# A nanobody against an Hpt domain-containing protein

The starting design is a 121-residue nanobody (VHH) that sits against a helical face of an Hpt domain-containing protein from Rhodobacterales. All structures and binding effects described here are computed, and none has been measured.

Target sequence: MIDWNKVHELREDIGREDFSEVVDLFLEEVELTIAALGNADRSMEHDLHFLKGSASNLGFVAFADLCRQGETAASQGNAGKVNVPEIVGIYRDSKDAFLTDFDLKLAG

Starting design: EVQLVESGGGVVQPGGSLRLSCAASGFDFDDAIMSWVRQAPGKGPEWVSYILNPGYFSRYADSVKGRFTISRDNSKNTLYLQMNSLRPEDTALYYCAKPQGGNVKTGFDLSSQGTLVTVSS

Folding the sequences together gives this model.
């Protein structure tokens, strides 16, 4: 669900003083996009592309894979077949797992 | 192999603007944190800014905050730095950098040519 090697790499790359704030901003932007996912005035393909890239950066590998699958379906004209509830569900599970282990592994 | 090619530097007057570009190849640009680093004549390297994918999480050094804007176009594998309200102290050789497992503010490898920005009246 979470690639913790990717998470630790990110923290090392941007430094501890920036890391918590960057993670918070990342989660906020992803949640805004998820809340709008499937809205009539938005591109499902573009939103899923954004979510896939964002998820990969933070090691949310299960979420990234579902976003990738949905992006592919949308690009083929099958946006209506994208399982948005499953994508939202895996994100919530990923976020919960991330925040639980984040506090334990990265206290400070 | 990782290749980074900077361009867009030049000579401008104080208060002027420049837009730098960095063409990237040899790695998954979409997955990379990208940064700009500058080195003024006779000084050590100074971190300027970094940006996370997908290109909306960015941070800046205090010396450039509010004047410089980092951005990226993942479809072109290109990193940008919009520099406004340029000052003589911004004169430097500017490099783009990909983190190599160290802190992006201090652990950068400046193996590219860079692009020279000169701000003078």
């Amino acid at each position: 669900m979470i690639d913790w090697n990717k998470v630790h790499e990110l923290r090392e790359d941007i430094g501890r003083e920036d890391f918590s704030e960057v993670v918070d901003l990342f989660l906020e932007e992803v949640e805004l996009t998820i809340a709008a996912l499937g809205n009539a005035d938005r591109s499902m393909e573009h939103d899923l592309h954004f979510l896939k890239g964002s998820a990969s950066n933070l090691g949310f590998v299960a979420f990234a894979d579902l976003c990738r699958q949905g992006e592919t379906a949308a690009s083929q004209g099958n946006a209506g077949k994208v399982n948005v509830p499953e994508i939202v569900g895996i994100y919530r599970d990923s976020k919960d797992a991330f925040l639980t282990d984040f506090d334990l592994k990265l206290a400070g | 192999e990782v290749q980074l090619v900077e361009s867009g530097g030049g000579v401008v007057q104080p208060g002027g603007s420049l837009r730098l570009s960095c063409a990237a190849s040899g790695f998954d640009f979409d997955d990379a944190i990208m940064s700009w680093v500058r080195q003024a004549p006779g000084k050590g390297p100074e971190w300027v800014s970094y940006i996370l994918n997908p290109g909306y999480f960015s941070r800046y050094a205090d010396s450039v905050k509010g004047r410089f804007t980092i951005s990226r176009d993942n479809s072109k594998n290109t990193l940008y730095l919009q520099m406004n309200s340029l000052r003589p102290e911004d004169t430097a050789l500017y490099y783009c950098a990909k983190p190599q497992g160290g802190n992006v503010k201090t652990g950068f490898d400046l193996s590219s040519q860079g692009t020279l920005v000169t701000v003078s009246s």

Numbering is sequential along each chain, not by an antibody scheme, and residues belong to the binder unless marked as the target's.

At the start, I33, Y50, L52 and F57 cover a hydrophobic patch formed by target L10, I14, V22 and L25, while P54 and Y56 rest against target F50. Y50, R59 and K105 make polar contacts with target D18. N103 and V104 pair through their backbones with target E12 and D13, and D31 forms a salt bridge with target K6. Each step edits the best design so far, called the template, and is compared with it.

## The helix around target F50 and its neighbours

In step 1, predicted affinity following N53W/P54I turns out higher. N53 offered a backbone hydrogen bond to target N57, whereas W53 lies against target L10, S54 and N57 and hydrogen-bonds to that serine. I54 keeps the proline's contact with target F50 and adds target L25. Nearby contacts shift: D31 leaves target K6, I33 leaves target L10 and D13, and Y56 gains a hydrogen bond to target E29. The larger side chains probably bury more nonpolar surface, though their shares cannot be separated. Both edits enter the template.

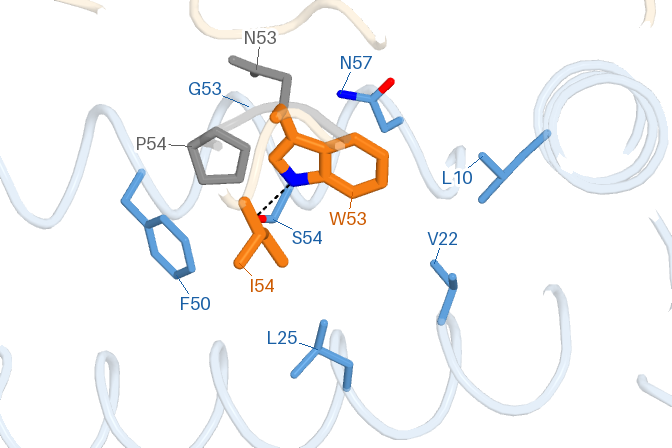
N53W/P54I, with old side chains in gray, new ones in orange and target residues, including L10, L25, F50, S54 and N57, in blue. Dashes in these pictures mark polar contacts in a single prediction; a bond that most other predictions lack is treated as absent in the text.

Judged against the template, the D31F variant of step 2 has a firmer predicted hold. The aspartate had settled into a salt bridge with target K52. Phenylalanine gives that up, keeps the contact with target G53 and the backbone hydrogen bond to target N57, and reaches target H49 and F50. This partly aromatic surface seems to suit a ring better than a carboxylate, and F31 is carried forward.

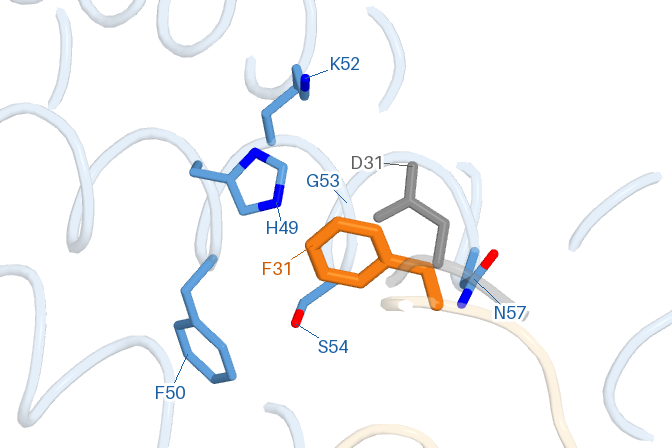
D31F beside target H49, F50, K52, G53 and N57.

Step 3 introduces L52F/Y56F/V104L, and the predicted outcome for binding is a decline. F52 reaches beyond target V22 to target L10 and I14, but W53 loses its own contact with that leucine. Lacking the hydroxyl that bonded to target E29, F56 has no stable partner, and L104 loses the backbone pairing with target D13. The added hydrophobic contact apparently fails to offset these losses, so the template stands.

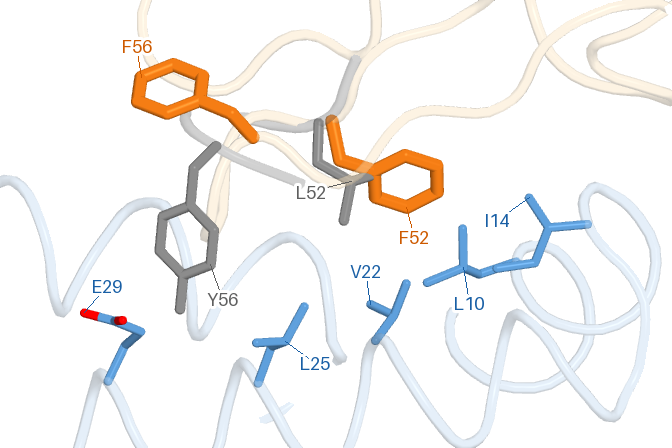
L52F and Y56F with target L10, I14, V22, L25 and E29.

Benchmarked against the template, W53N/Y56I/N103E in step 4 ranks far lower for predicted binding. Each new side chain only grazes the target. The tryptophan's packing disappears, along with the hydrogen bonds to target S54, E29 and E12, and F31 slips off target F50. Removing the indole is a plausible major cause, although it is not tested alone. The edits are dropped.

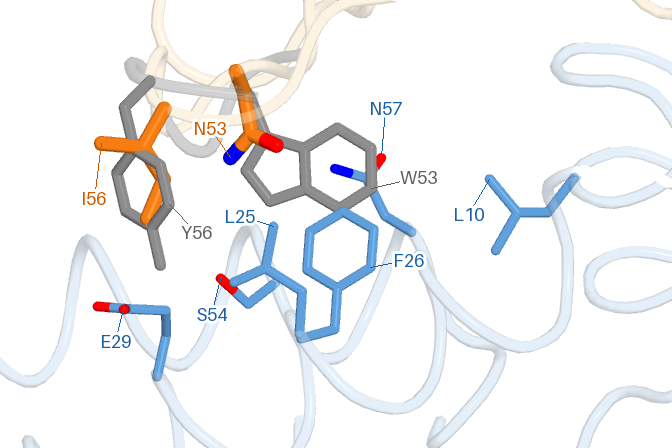
W53N and Y56I with target L10, L25, E29, S54 and N57.

## The acidic patch and the flanks of the site

In step 5 the binder is changed by R59K, with essentially no net effect on predicted binding. Arginine forms salt bridges with target D18 and E21. Lysine keeps the bridge to the glutamate and still lies against the aspartate, while I33 picks up target I14. Either positive side chain appears adequate here, and the template retains R59.

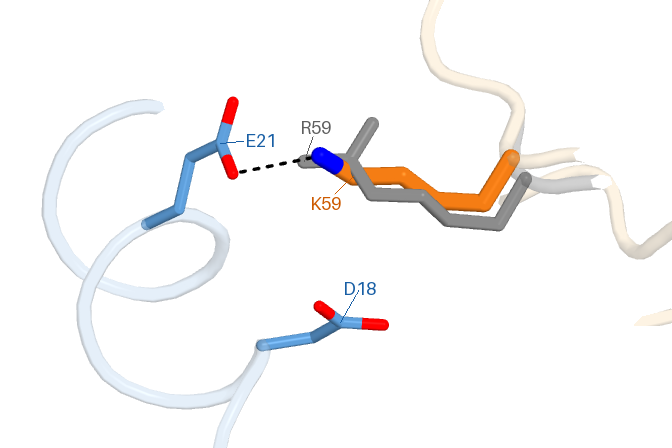
R59K facing target D18 and E21.

Computed affinity following F31D/T106E, in step 6, turns out lower. D31 preserves the backbone hydrogen bond to target N57 but loses the ring's contacts with target H49 and F50. New contacts from D28 to target K52 and from D30 to target H49 do not compensate. Position 106 has no lasting target contact in either form, so the result most likely reflects a reversal of step 2. Neither edit is kept.

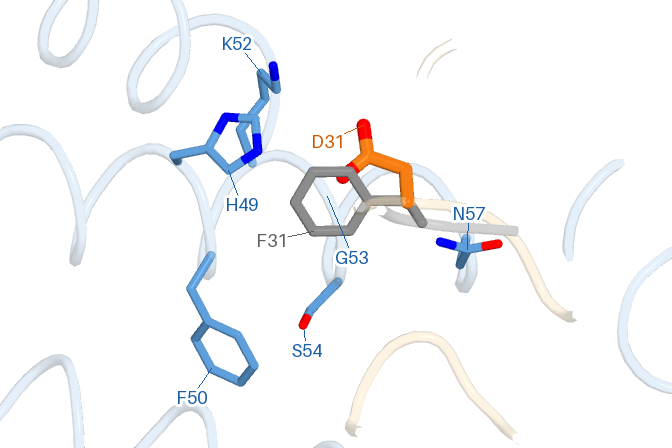
F31D beside target H49, F50, K52, G53 and N57.

Set against the template, the Y50R/W53Y/F57L variant of step 7 has a far looser predicted hold. In the template, Y50 touches target I14 and hydrogen-bonds to target D18, W53 spans target L10, S54 and N57, and F57 covers target E21, V22 and L25. The variant cannot be placed reliably on the target, so its contacts offer no explanation. Altering these aromatic residues together may remove too much of the central surface. The template is unchanged.

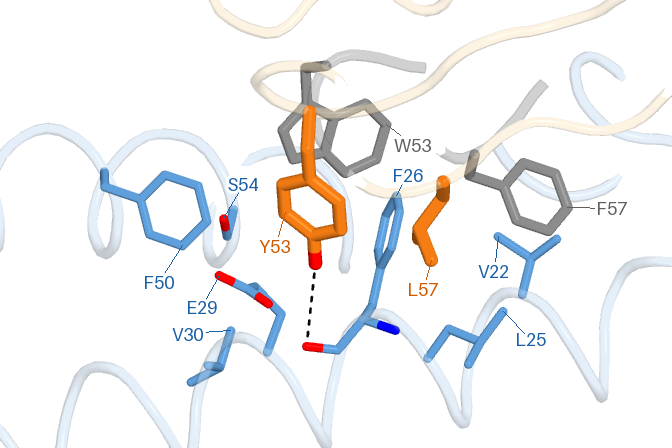
W53Y and F57L with target V22, L25, F26, E29, F50 and S54.

## The loop facing target E12 to D18

Step 8 makes the edit N103R, and the outcome for modelled binding is no appreciable change. The backbone pairing with target E12 is lost, and the arginine only brushes target E12 and D13. That pairing seems dispensable, and a positive charge near these acids brings no evident gain. N103 stays.

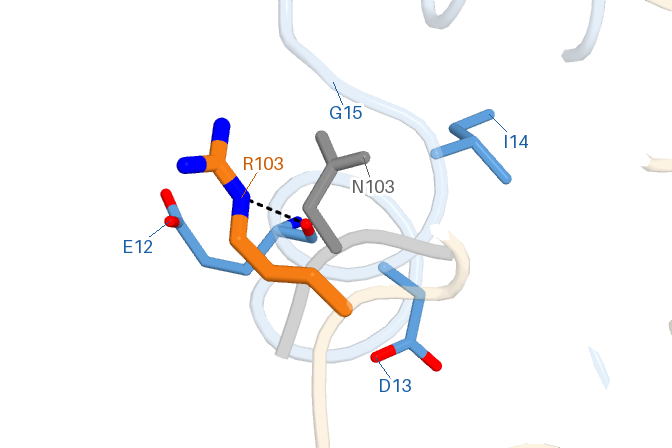
N103R near target E12, D13, I14 and G15.

Compared with the template, Y56S/V104I/K105R in step 9 ranks higher for predicted binding. K105 formed salt bridges with target E17 and D18, whereas R105 keeps the latter and hydrogen-bonds to the backbone of target I14. I104 preserves the valine's contacts with target D13. S56 gives up the hydrogen bond to target E29 and scarcely reaches target L25. Elsewhere, W53 gains target L58 and G102 gains a backbone hydrogen bond to target D13. Arginine's ability to engage several acceptors at once may help, but the gain belongs to the whole set, which joins the template.

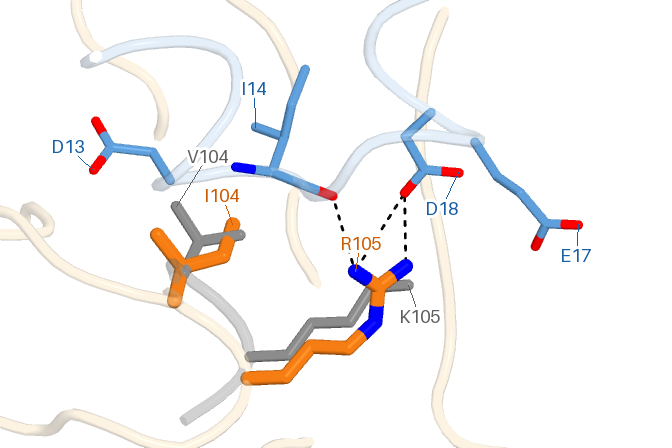
V104I and K105R with target D13, I14, E17 and D18.

In step 10 the binder is changed by R105H, and what follows is a severe impairment of predicted binding. Histidine holds neither target D18 nor the backbone of target I14. W53 also loses target L58, although I54 gains target F26. Shorter and mostly neutral, histidine probably lacks both the reach and the charge that this site favors. R105 remains.

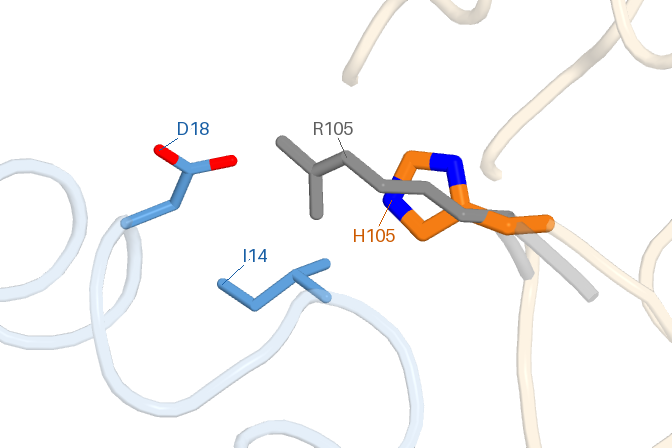
R105H with target I14 and D18.

## The central patch and its surroundings

Predicted affinity following F31L/Y50G/R59H, in step 11, turns out far lower. G50 has no side chain to meet target I14 or D18, and H59 loses the salt bridges with target D18 and E21. L31 still touches target F50 and G53, but I54 loses target F50 and D30 loses its hydrogen bond to target H49. Stripping partners from the acidic patch is a likely contributor, though no edit is isolated. All are discarded.

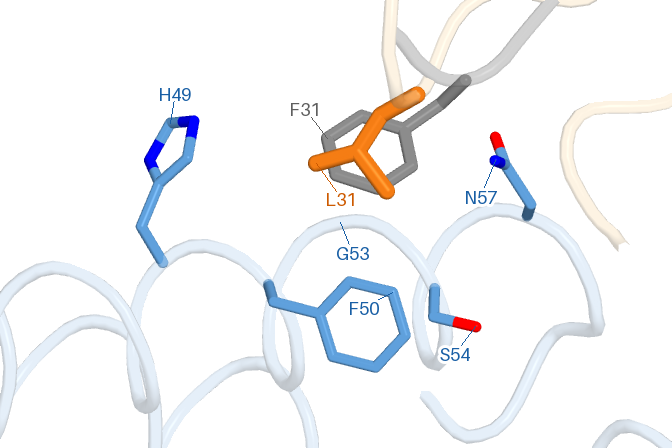
F31L beside target H49, F50, G53, S54 and N57.

Judged against the template, the S58T/G107N variant of step 12 has a firmer computed hold. Neither position makes a persistent contact with the target before or after, so the contacts do not explain the gain. An effect on the binder's own loop shape or flexibility is possible. Both edits are carried forward.

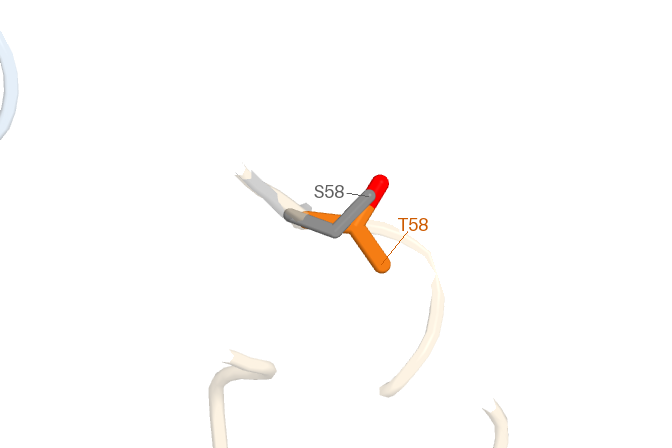
S58T, with no target residue close enough to be drawn.

Step 13 introduces L52M/I54Y, and the predicted outcome for binding is a steep decline. M52 keeps target V22 and adds target I14. Y54 retains the isoleucine's contacts with target L25, E29 and F50, adds target F26 and hydrogen-bonds to target S54. W53, however, loses target L58. The bulky tyrosine may crowd the neighbouring tryptophan, which suggests that more contact need not mean a better fit. The template keeps L52 and I54.

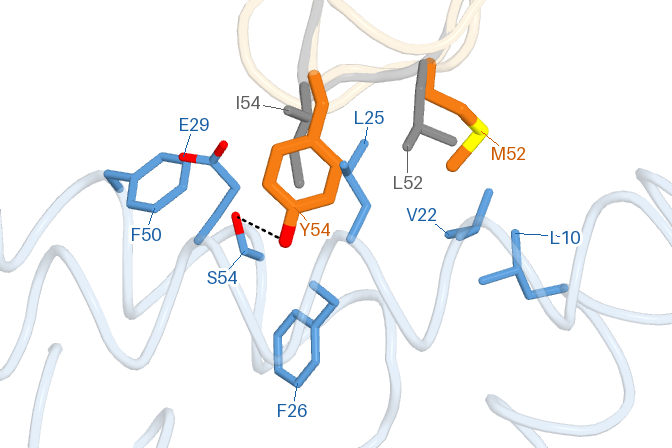
L52M/I54Y with target V22, L25, F26, E29, F50 and S54.

Benchmarked against the template, F31S in step 14 ranks about equally for predicted binding. Serine loses the ring's contacts with target H49, F50 and G53 but keeps the backbone hydrogen bond to target N57, and D30 now leans against target H49. The ring is therefore not essential, and the gain in step 2 may owe as much to removing aspartate as to adding phenylalanine. F31 is retained.

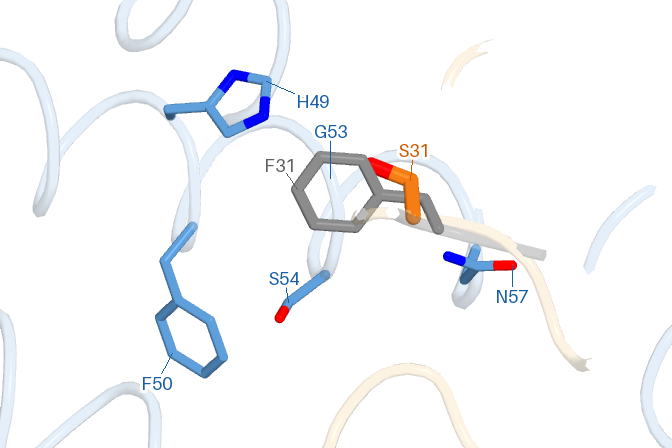
F31S beside target H49, F50, G53, S54 and N57.

In step 15 the binder is changed by W53L/R105K, and modelled binding is greatly impaired. L53 merely skims target S54, where the tryptophan hydrogen-bonded and also reached target L10, N57 and L58. K105 keeps the salt bridge with target D18 but not the bond to target I14, and I54 loses target E29 and F50. Since lysine served at 105 in earlier templates, the missing indole is the likelier cause, though this remains an inference. Neither edit is adopted.

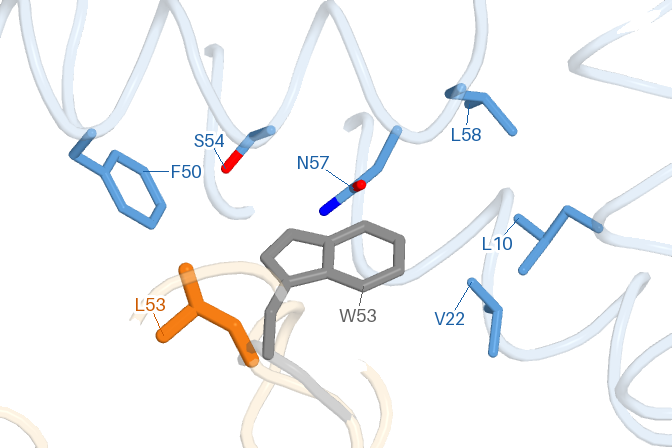
W53L with target L10, V22, F50, S54, N57 and L58.

## Polar edges near target H49, E21 and E29

Computed affinity following F31Q/N103H, in step 16, turns out lower. Q31 keeps target G53 and the backbone bond to target N57 but loses target H49 and F50. Position 103 makes only glancing contact with target E12 and D13 in both forms. Because serine was tolerated at 31, loss of the ring is an incomplete explanation. A longer polar side chain may be harder to accommodate there, or H103 may carry its own cost. The template stands.

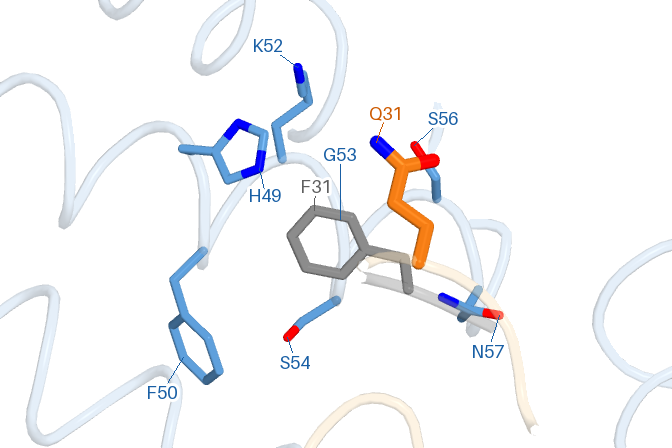
F31Q beside target H49, F50, K52, G53 and N57.

Set against the template, the D30E/R59E variant of step 17 has a looser predicted hold. E30 maintains the hydrogen bond to target H49, while E59 puts a negative charge beside target D18 and E21, where arginine formed salt bridges. F31 and I54 also lose target F50, and W53 loses target L58. Charge repulsion is the natural reading and fits the tolerance of lysine in step 5. The edits are not kept.

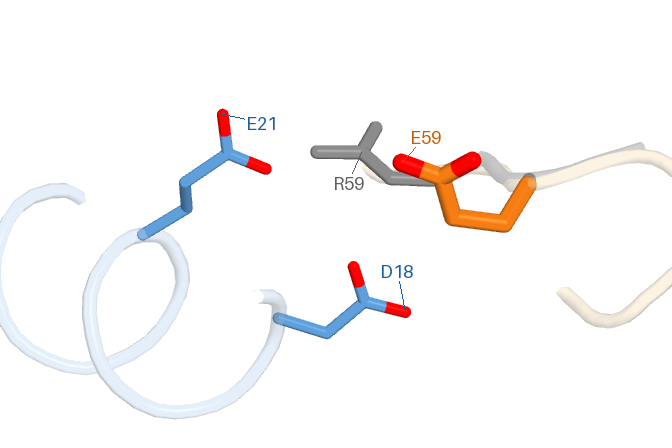
R59E facing target D18 and E21.

Step 18 makes the edit I54K, and the outcome for predicted binding is a large decline. Lysine still touches target E29 but forms no salt bridge with it, and the isoleucine's contacts with target L25 and F50 vanish. Despite the nearby acid, this position appears to be a hydrophobic site where a charge is costly to bury. I54 stays.

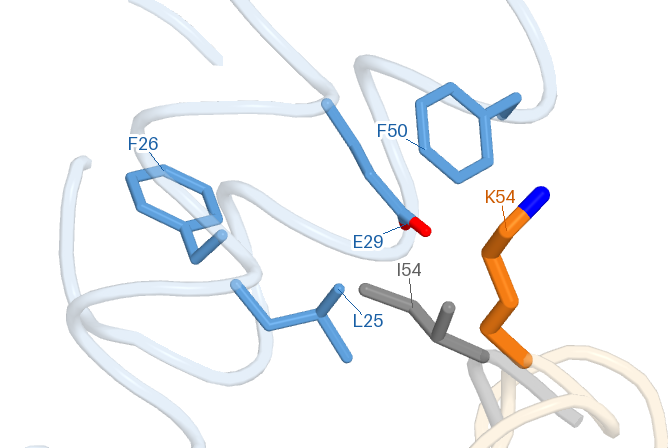
I54K with target L25, F26, E29 and F50.

## The interface as a whole

The best design is the template produced in step 12, which carries D31F/N53W/P54I/Y56S/S58T/V104I/K105R/G107N. Its predicted binding is far better than that of the starting design, and its interface is modelled with confidence.

Final design: EVQLVESGGGVVQPGGSLRLSCAASGFDFDFAIMSWVRQAPGKGPEWVSYILWIGSFTRYADSVKGRFTISRDNSKNTLYLQMNSLRPEDTALYYCAKPQGGNIRTNFDLSSQGTLVTVSS

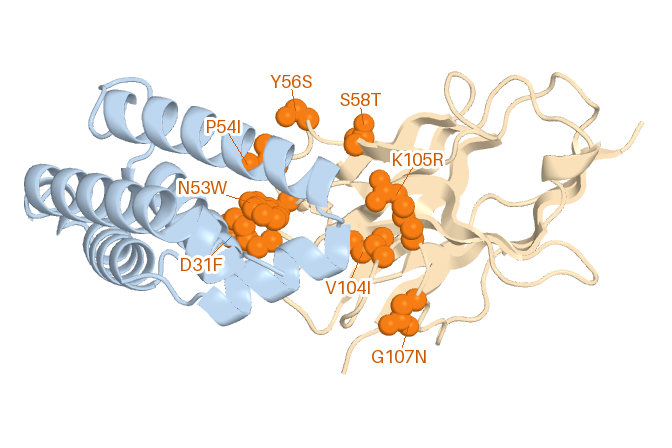
The final complex, with the target in pale blue, the binder in pale orange and side chains that differ from the start as orange spheres.

The predictions favor a closely fitted hydrophobic centre. Tryptophan at 53 spans target L10, S54, N57 and L58, and a medium-sized aliphatic residue at 54, here isoleucine, meets target L25 and F50. Y50, L52 and F57 extend this surface over target I14, V22 and L25, although they are only tested alongside other edits. At 31, the backbone bonds to target N57, and phenylalanine and serine fare about equally.

Around target D18 and E21, the predictions favor long, positively charged side chains: arginine or lysine at 59, and probably arginine above all at 105, where it also bonds to the backbone of target I14. Valine or isoleucine at 104 preserves the backbone pairing with target D13. Position 56 can be small, and T58 and N107 help as a pair without steady contact.

The changes predicted to weaken binding include lysine at 54 and histidine at 105, each costly by itself. Combined edits also argue against shrinking W53, removing Y50, replacing L52, placing tyrosine at 54, or putting an acid at 31 or 59. In these models, the target rewards matched shape and charge more than sheer extent of contact.